Interviewer: The target is a bacterial DUF5615 domain-containing protein, with this sequence: MRILLDECIDRRFAKDIEGHEVLTVPQAGWAGIKNGELLSRAQLQFDTFVTMDRNLAFQQNIRQFTIAVIVLHAATNRLKDLRPLLPKLQLLLSTAPKGQVSSVGLD

The starting binder is a nanobody of 124 residues: QVQLQESGGGLVQPGSSLRLSCAASGFTFDKYWMHWVRQAPGKGPEWVSSIVGEDDSANYATSVKGRFSISRDNPSKTLYLQMNSLRPEDSAVYYCAAEGLGRPGATPKEYDYRGQGTQVTVSS

Folding the sequences together gives this model.
Amino acid sequence: MRILLDECIDRRFAKDIEGHEVLTVPQAGWAGIKNGELLSRAQLQFDTFVTMDRNLAFQQNIRQFTIAVIVLHAATNRLKDLRPLLPKLQLLLSTAPKGQVSSVGLD
Amino acid sequence: QVQLQESGGGLVQPGSSLRLSCAASGFTFDKYWMHWVRQAPGKGPEWVSSIVGEDDSANYATSVKGRFSISRDNPSKTLYLQMNSLRPEDSAVYYCAAEGLGRPGATPKEYDYRGQGTQVTVSS
Repeated sequence: MRILLDECIDRRFAKDIEGHEVLTVPQAGWAGIKNGELLSRAQLQFDTFVTMDRNLAFQQNIRQFTIAVIVLHAATNRLKDLRPLLPKLQLLLSTAPKGQVSSVGLD
Repeated sequence: QVQLQESGGGLVQPGSSLRLSCAASGFTFDKYWMHWVRQAPGKGPEWVSSIVGEDDSANYATSVKGRFSISRDNPSKTLYLQMNSLRPEDSAVYYCAAEGLGRPGATPKEYDYRGQGTQVTVSS
């Protein structure tokens, strides 16, 4: 699958996501682009957008997009806090429905 | 005129190594997301690996992780795939592919350019 990681996520986490084509927002050349415009662009080339922005579903009508959104719930955006989510994230990447928001947290 | 030319394929025994090369021209190589895709007879295309920028920005299919290594040399506009510990199931035509990032008019979920491929056959 093709996965886009939001700008705030440590880019070393992209290497930890095995079995998928992964880019970060800065690597795609989209640094600083706001969520609605970002999703409009991302849905053309990516299957899934991974973010820590818990407010995304309140800000945007995700159903209008052909991309799945996954929100990571971690204490910080540091790699040590993101890595424990990886097993659950890997499972969800294969099943996350497009046009919906899914969440990943330790509990 | 865009060209992607793969080379380095061949017939080898299981456990062998091969290094594939892809010479690129006609586009701004260093700004493209580069991919290796393979296709075995009677099967659909299978994504193998991708790289943007430096080698540490690389991702791999689970079936090849730990055995294959993708790299690129932007000055020479060349993409590489080092294939170690080859298995019979790695036998396929291997294609180099390029995809523009954030480009208006890009064809959704398709590569912008693809080479003609190089045959890799792993047989005892």

Where do the two meet?

Designer: Every structure and outcome here is a computed prediction, with no assay behind it. Residues are numbered sequentially along each chain, not by an antibody scheme.

The site centres on the target strand from E21 to L23. Binder W33, in CDR1, rests on target E21, L23 and F46, while framework W47 covers target G19 to E21. CDR2 reaches target A14, V22 and Q27. CDR3 meets target R2, A28 and the stretch from L44 to D47.

Interviewer: What would you expect from making G100→N and Y111→W together in the binder?

Designer: Expect much weaker binding, so the starting design stays. In CDR3, the G100 backbone hydrogen-bonds to target Q45, and Y111 grazes target R2 and E21. The variant has no reliable placement on the target. Either larger residue might disturb the loop, but this step cannot separate them.

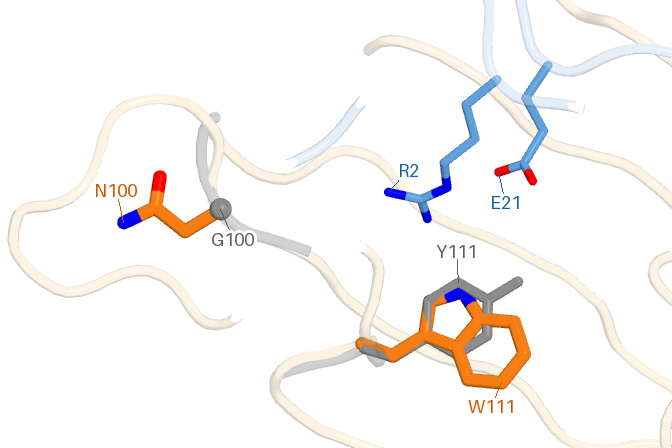
Binder G100→N and Y111→W near target R2 and E21, with old side chains gray, new ones orange and target residues blue. The close-ups each come from a single predicted structure, whose polar contacts are dashed; a bond that most other predictions lack is treated as absent in the text.

Interviewer: Does W33→M tighten or loosen the modelled complex?

Designer: It loosens it greatly and is dropped. The tryptophan lies across target E21, L23 and F46, and with methionine no dependable arrangement emerges. A thin, flexible chain probably cannot stand in for that broad, rigid ring system.

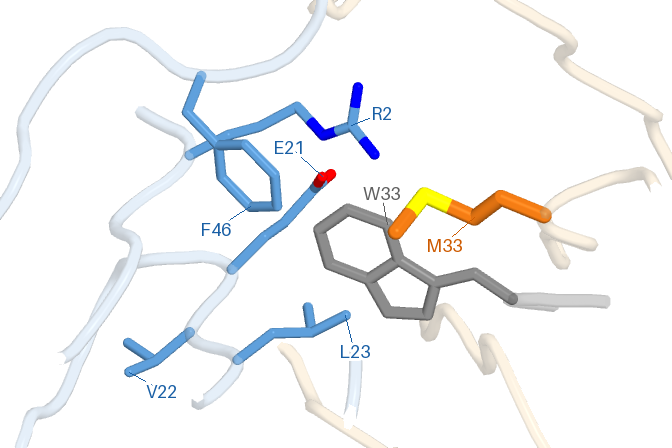
Binder W33→M beside target R2, E21, V22, L23 and F46.

Interviewer: Does the G105→R variant hold the target more tightly?

Designer: Yes, by prediction, and it becomes the best design so far. Glycine at this CDR3 position has no lasting contact, whereas arginine lies against target L44 and Q45 at the end of a helix. Its long hydrocarbon stem plausibly covers surface that glycine cannot reach. Binder W33 also picks up target V22.

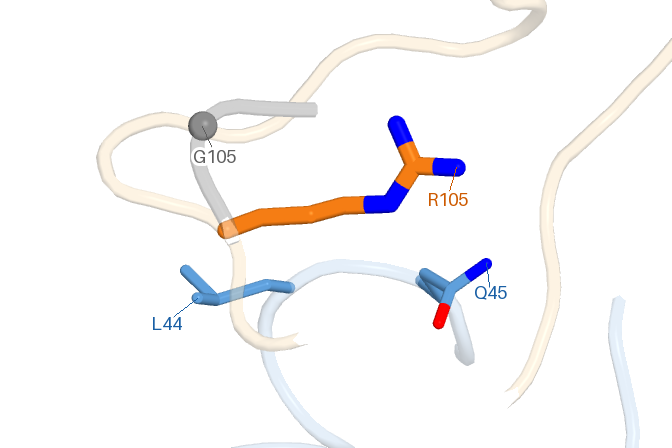
Binder G105→R beside target L44 and Q45.

Interviewer: Are W33→Y and E54→D together predicted to strengthen or weaken binding?

Designer: They are predicted to weaken it sharply, and the pair is dropped. Binder W33 now touches target R2, E21, V22, L23 and F46, while E54 in CDR2 has no regular partner. The variant cannot be placed with confidence. I suspect the smaller ring, given the methionine result, though the tyrosine is not examined alone.

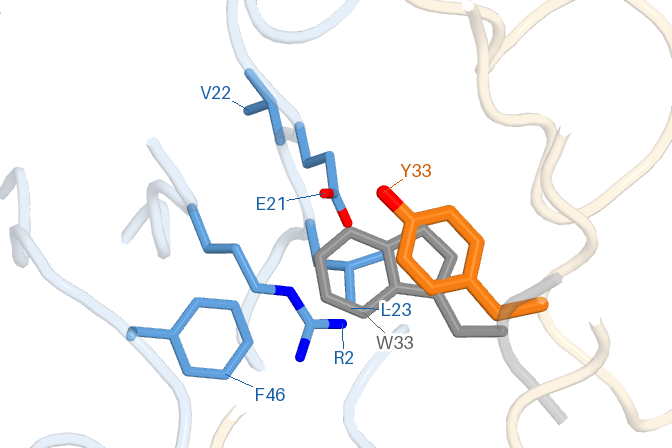
Binder W33→Y beside target R2, E21, V22, L23 and F46.

Interviewer: Can P108→R be regarded as beneficial?

Designer: Yes, it improves predicted binding and joins R105 in the best design so far. Proline at this CDR3 position touches only target L44. Arginine keeps that contact, lies against target F46, hydrogen-bonds to its backbone and forms a salt bridge with target D47. These gains apparently outweigh sitting near the target's positive R2 and K98. Binder R105 also gains a hydrogen bond to target Q45, while W33 lets go of target V22.

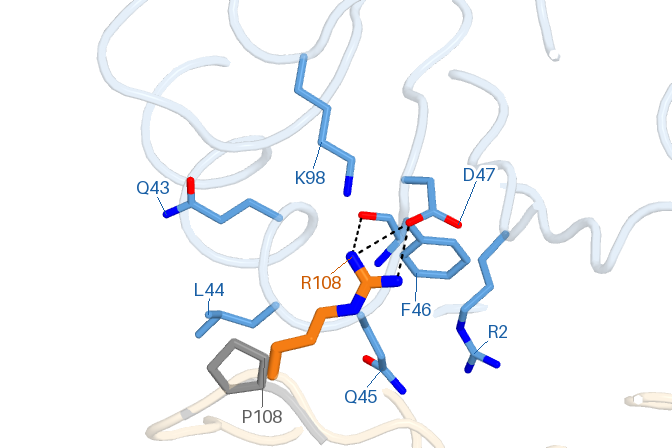
Binder P108→R among target R2, L44, F46, D47 and K98.

Interviewer: Is the R105→G version a better binder than the best design so far?

Designer: No, it is predicted to be far poorer, so R105 stays. Returning to glycine removes the packing on target L44 and Q45 and the hydrogen bond to Q45. Contacts elsewhere go too, including binder W33 with target R2 and the salt bridge from binder D56 to target K15. This suggests that R105 helps seat the whole binder.

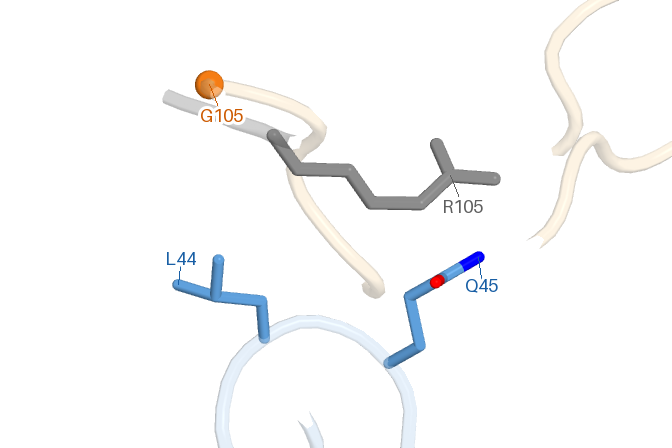
Binder R105→G beside target L44 and Q45.

Interviewer: What would you expect from L101→V?

Designer: Expect weaker binding, so leucine stays. From CDR3, L101 spans target L23 and A28, but valine reaches only A28, and binder R105 loses its hydrogen bond to target Q45. Both side chains are hydrophobic, so the likely difference is reach.

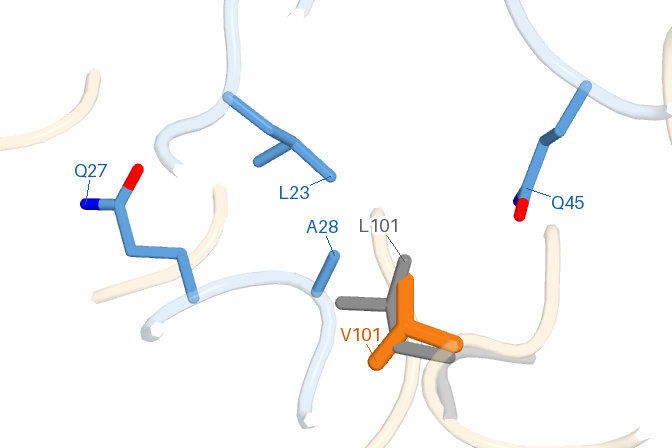
Binder L101→V near target L23, Q27, A28 and Q45.

Interviewer: Do D55→W and G102→V tighten or loosen the modelled complex?

Designer: They loosen it considerably, and neither is kept. In CDR2, D55 has no stable partner, and tryptophan adds packing on target R11, P26 and Q27. In CDR3, however, G102 has a backbone hydrogen bond to target A28, while valine only brushes A28 and G29. Binder L101 gains a backbone bond to target W30, and R105 loses its bond to target Q45. A branched residue at 102 may distort the loop, but either replacement could be responsible. Added contacts do not guarantee improvement.

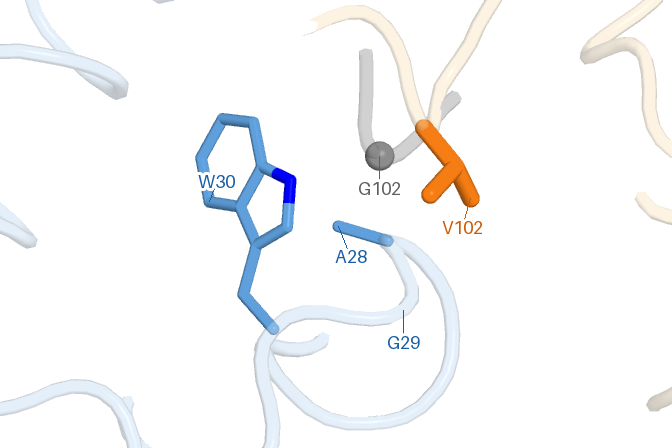
Binder G102→V beside target A28, G29 and W30.

Interviewer: With R105→G and R108→A, does the binder hold on more tightly?

Designer: Seemingly not; its predicted grip is much looser, and both arginines stay. The small residues only skim target L44, giving up the arginines' hydrogen bonds to target Q45 and F46 and the salt bridge to D47. Binder K109 settles against target L44 and Q45, evidently without making up the loss.

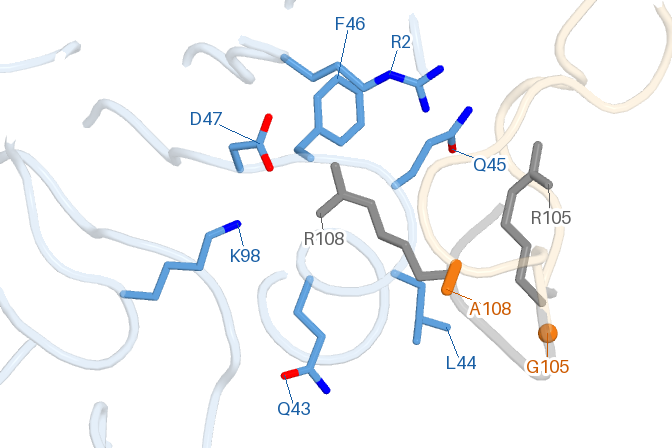
Binder R105→G and R108→A near target L44, Q45, F46 and D47.

Interviewer: Can E54→D with K109→T be regarded as beneficial?

Designer: Yes, predicted binding improves, and both enter the best design so far. Position 54 has no steady contact with either residue. By now K109 in CDR3 only grazes target L44, and threonine restores the backbone hydrogen bond that lysine makes there in the starting design. Binder E99 also stops crowding the like-charged target E21, though binder H35 loses its hydrogen bond to E21. Threonine may favor a suitable loop shape, but neither replacement can take the credit alone.

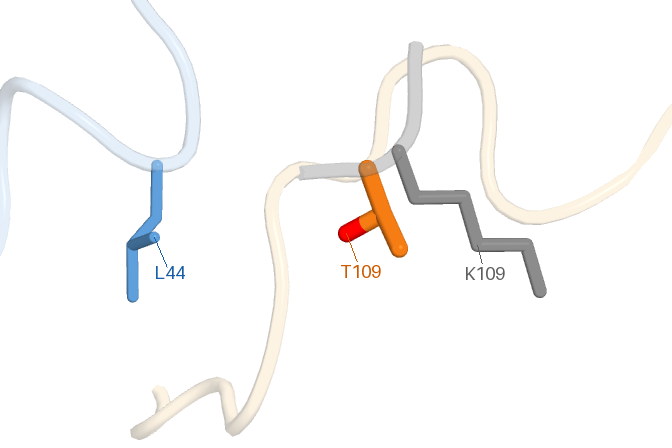
Binder K109→T beside target L44.

Interviewer: Are G102→M and R108→K predicted to strengthen or weaken binding?

Designer: They are predicted to weaken it greatly, and both are dropped. Methionine rests on target G29 but lacks glycine's backbone bond to A28. Lysine keeps the contact with target L44 and the salt bridge to D47, yet loses arginine's packing on F46 and its hydrogen bonds to the Q43 and F46 backbones. Charge alone may be insufficient at 108, although the change at 102 clouds that reading.

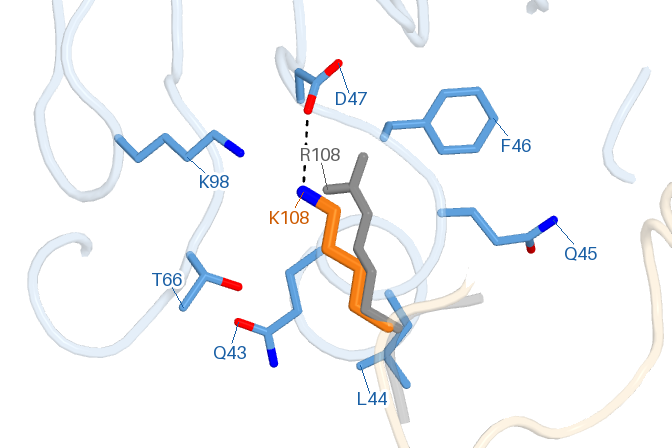
Binder R108→K among target Q43, L44, F46, D47 and K98.

Interviewer: Does R108→A alone give a better binder than the best design so far?

Designer: No, a far poorer one in the prediction. Alanine gives up all of arginine's contacts along target Q43 to D47 and merely brushes target R2. Binder R105 also leaves target L44 and Q45, and G102 loses its bond to target A28. R108 stays, and appears to anchor much of CDR3.

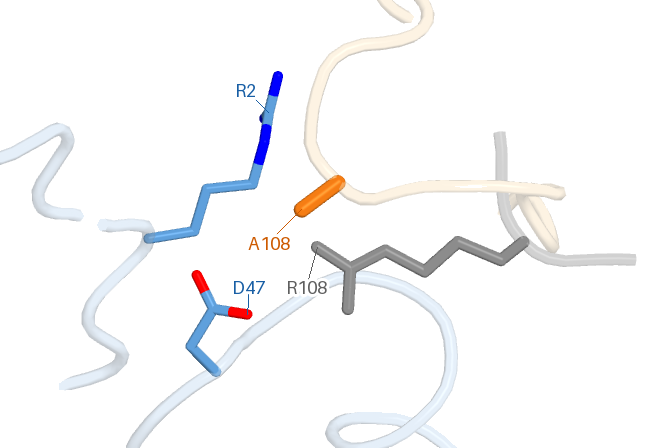
Binder R108→A near target R2 and D47, with the old binder laid onto the new pose.

Interviewer: What would you expect from R105→F?

Designer: Expect much weaker binding, so arginine stays. Phenylalanine hardly meets target L44, and its ring cannot supply the hydrogen bond to Q45. Binder R108 also loses its bonds to the target backbone and its packing on F46. Bulk seems no substitute for a flexible stem with a polar tip, and the two arginines appear to support each other.

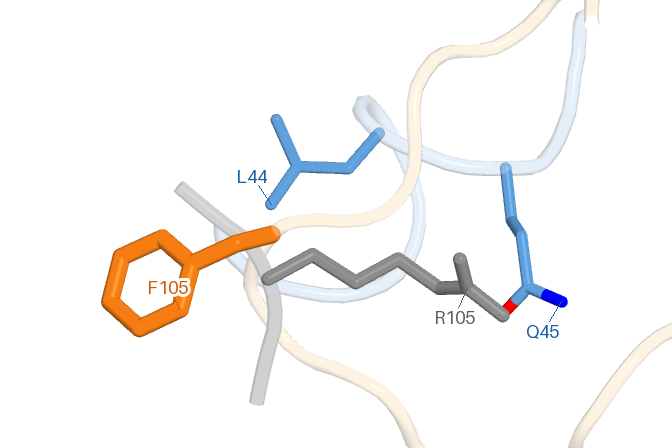
Binder R105→F beside target L44 and Q45.

Interviewer: Does R108→T tighten or loosen the modelled complex?

Designer: It loosens it greatly and is dropped. Threonine makes no persistent target contact, and binder R105 and G102 lose the same contacts as with alanine. Its hydroxyl can form hydrogen bonds, but the side chain is probably too short to reach the target backbone, and it offers no charge to target D47.

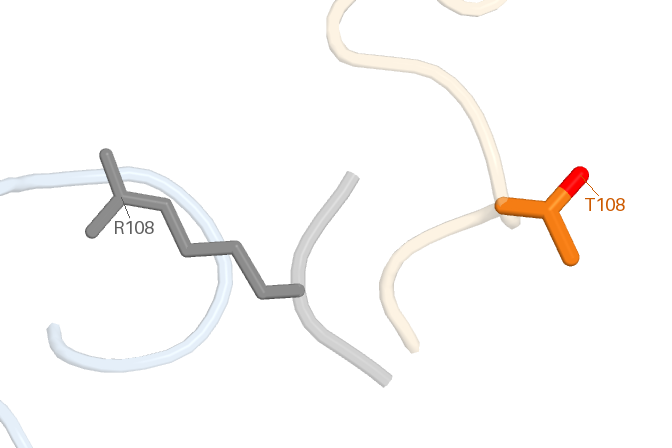
Binder R108→T, with the old binder laid onto the new pose and no target residue close enough to draw.

Interviewer: Does the R108→F variant hold on more tightly?

Designer: Seemingly not; its computed grip is far weaker, so R108 stays. The ring finds no stable partner, binder R105 comes away from target L44 and Q45, and T109 loses its backbone bond to L44. Backbone carbonyls and an aspartate call for hydrogen-bond donors and positive charge, which probably explains why a large nonpolar group does not serve.

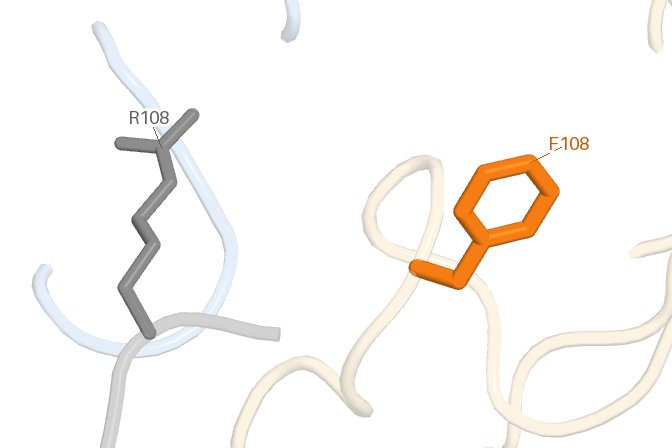
Binder R108→F, with the old binder laid onto the new pose and no target residue near enough to show.

Interviewer: Can N59→H be regarded as beneficial?

Designer: No, predicted binding is about the same, and asparagine is retained. At this CDR2 position, both residues hydrogen-bond to the backbone of target A14 and lie against V22. Histidine seems to do the same job, and the lost contact between binder V52 and target Q27 has no evident cost.

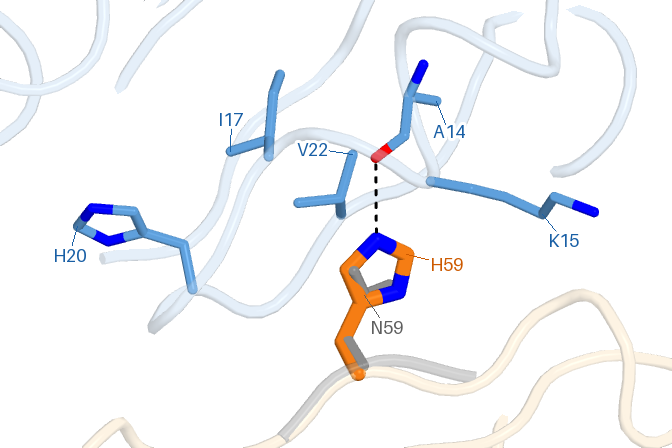
Binder N59→H among target A14, K15, I17, H20 and V22.

Interviewer: Is N59→Y predicted to strengthen or weaken binding?

Designer: It is predicted to weaken it severely and is dropped. Asparagine fits against target A14 and V22, but the tyrosine variant has no trustworthy bound structure, so its contacts cannot explain the result. Since histidine is tolerated, tyrosine may simply be too long for the space.

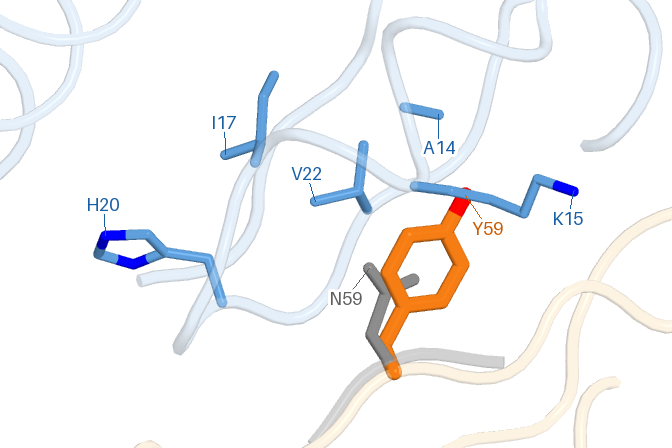
Binder N59→Y near target A14, I17 and V22, with the variant laid onto the earlier design's pose.

Interviewer: Which design is best overall?

Designer: The one carrying E54→D, G105→R, P108→R and K109→T. It is predicted to bind far better than the start, with a confidently modelled interface. Its sequence is: QVQLQESGGGLVQPGSSLRLSCAASGFTFDKYWMHWVRQAPGKGPEWVSSIVGDDDSANYATSVKGRFSISRDNPSKTLYLQMNSLRPEDSAVYYCAAEGLGRPRATRTEYDYRGQGTQVTVSS

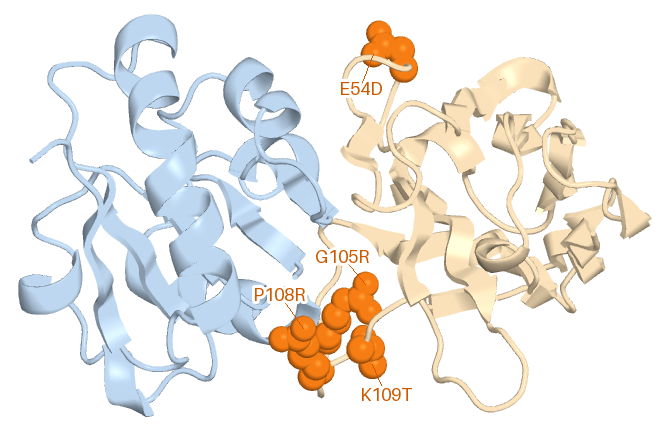
The whole final complex, with the target pale blue, the binder pale orange and side chains that differ from the start as orange spheres.

Interviewer: So what does this target want from a binder?

Designer: The predictions favor two CDR3 arginines facing target Q43 to D47. Binder R105 lies along L44 and Q45, while R108 combines packing, hydrogen bonds to the target backbone and a salt bridge to D47. They also favor tryptophan at binder position 33 over the central strand, leucine at 101 to span target L23 and A28, and a compact hydrogen-bonding residue, asparagine or histidine, at 59. Binder T109 and D54 are favored as a pair, though only T109 steadily touches the target.

The predictions argue against small or aromatic substitutes for either arginine, smaller side chains at 33 or 101, and tyrosine at 59. Keeping binder G100 and G102, whose backbones bond to target Q45 and A28, also looks prudent, although that evidence comes only from paired replacements.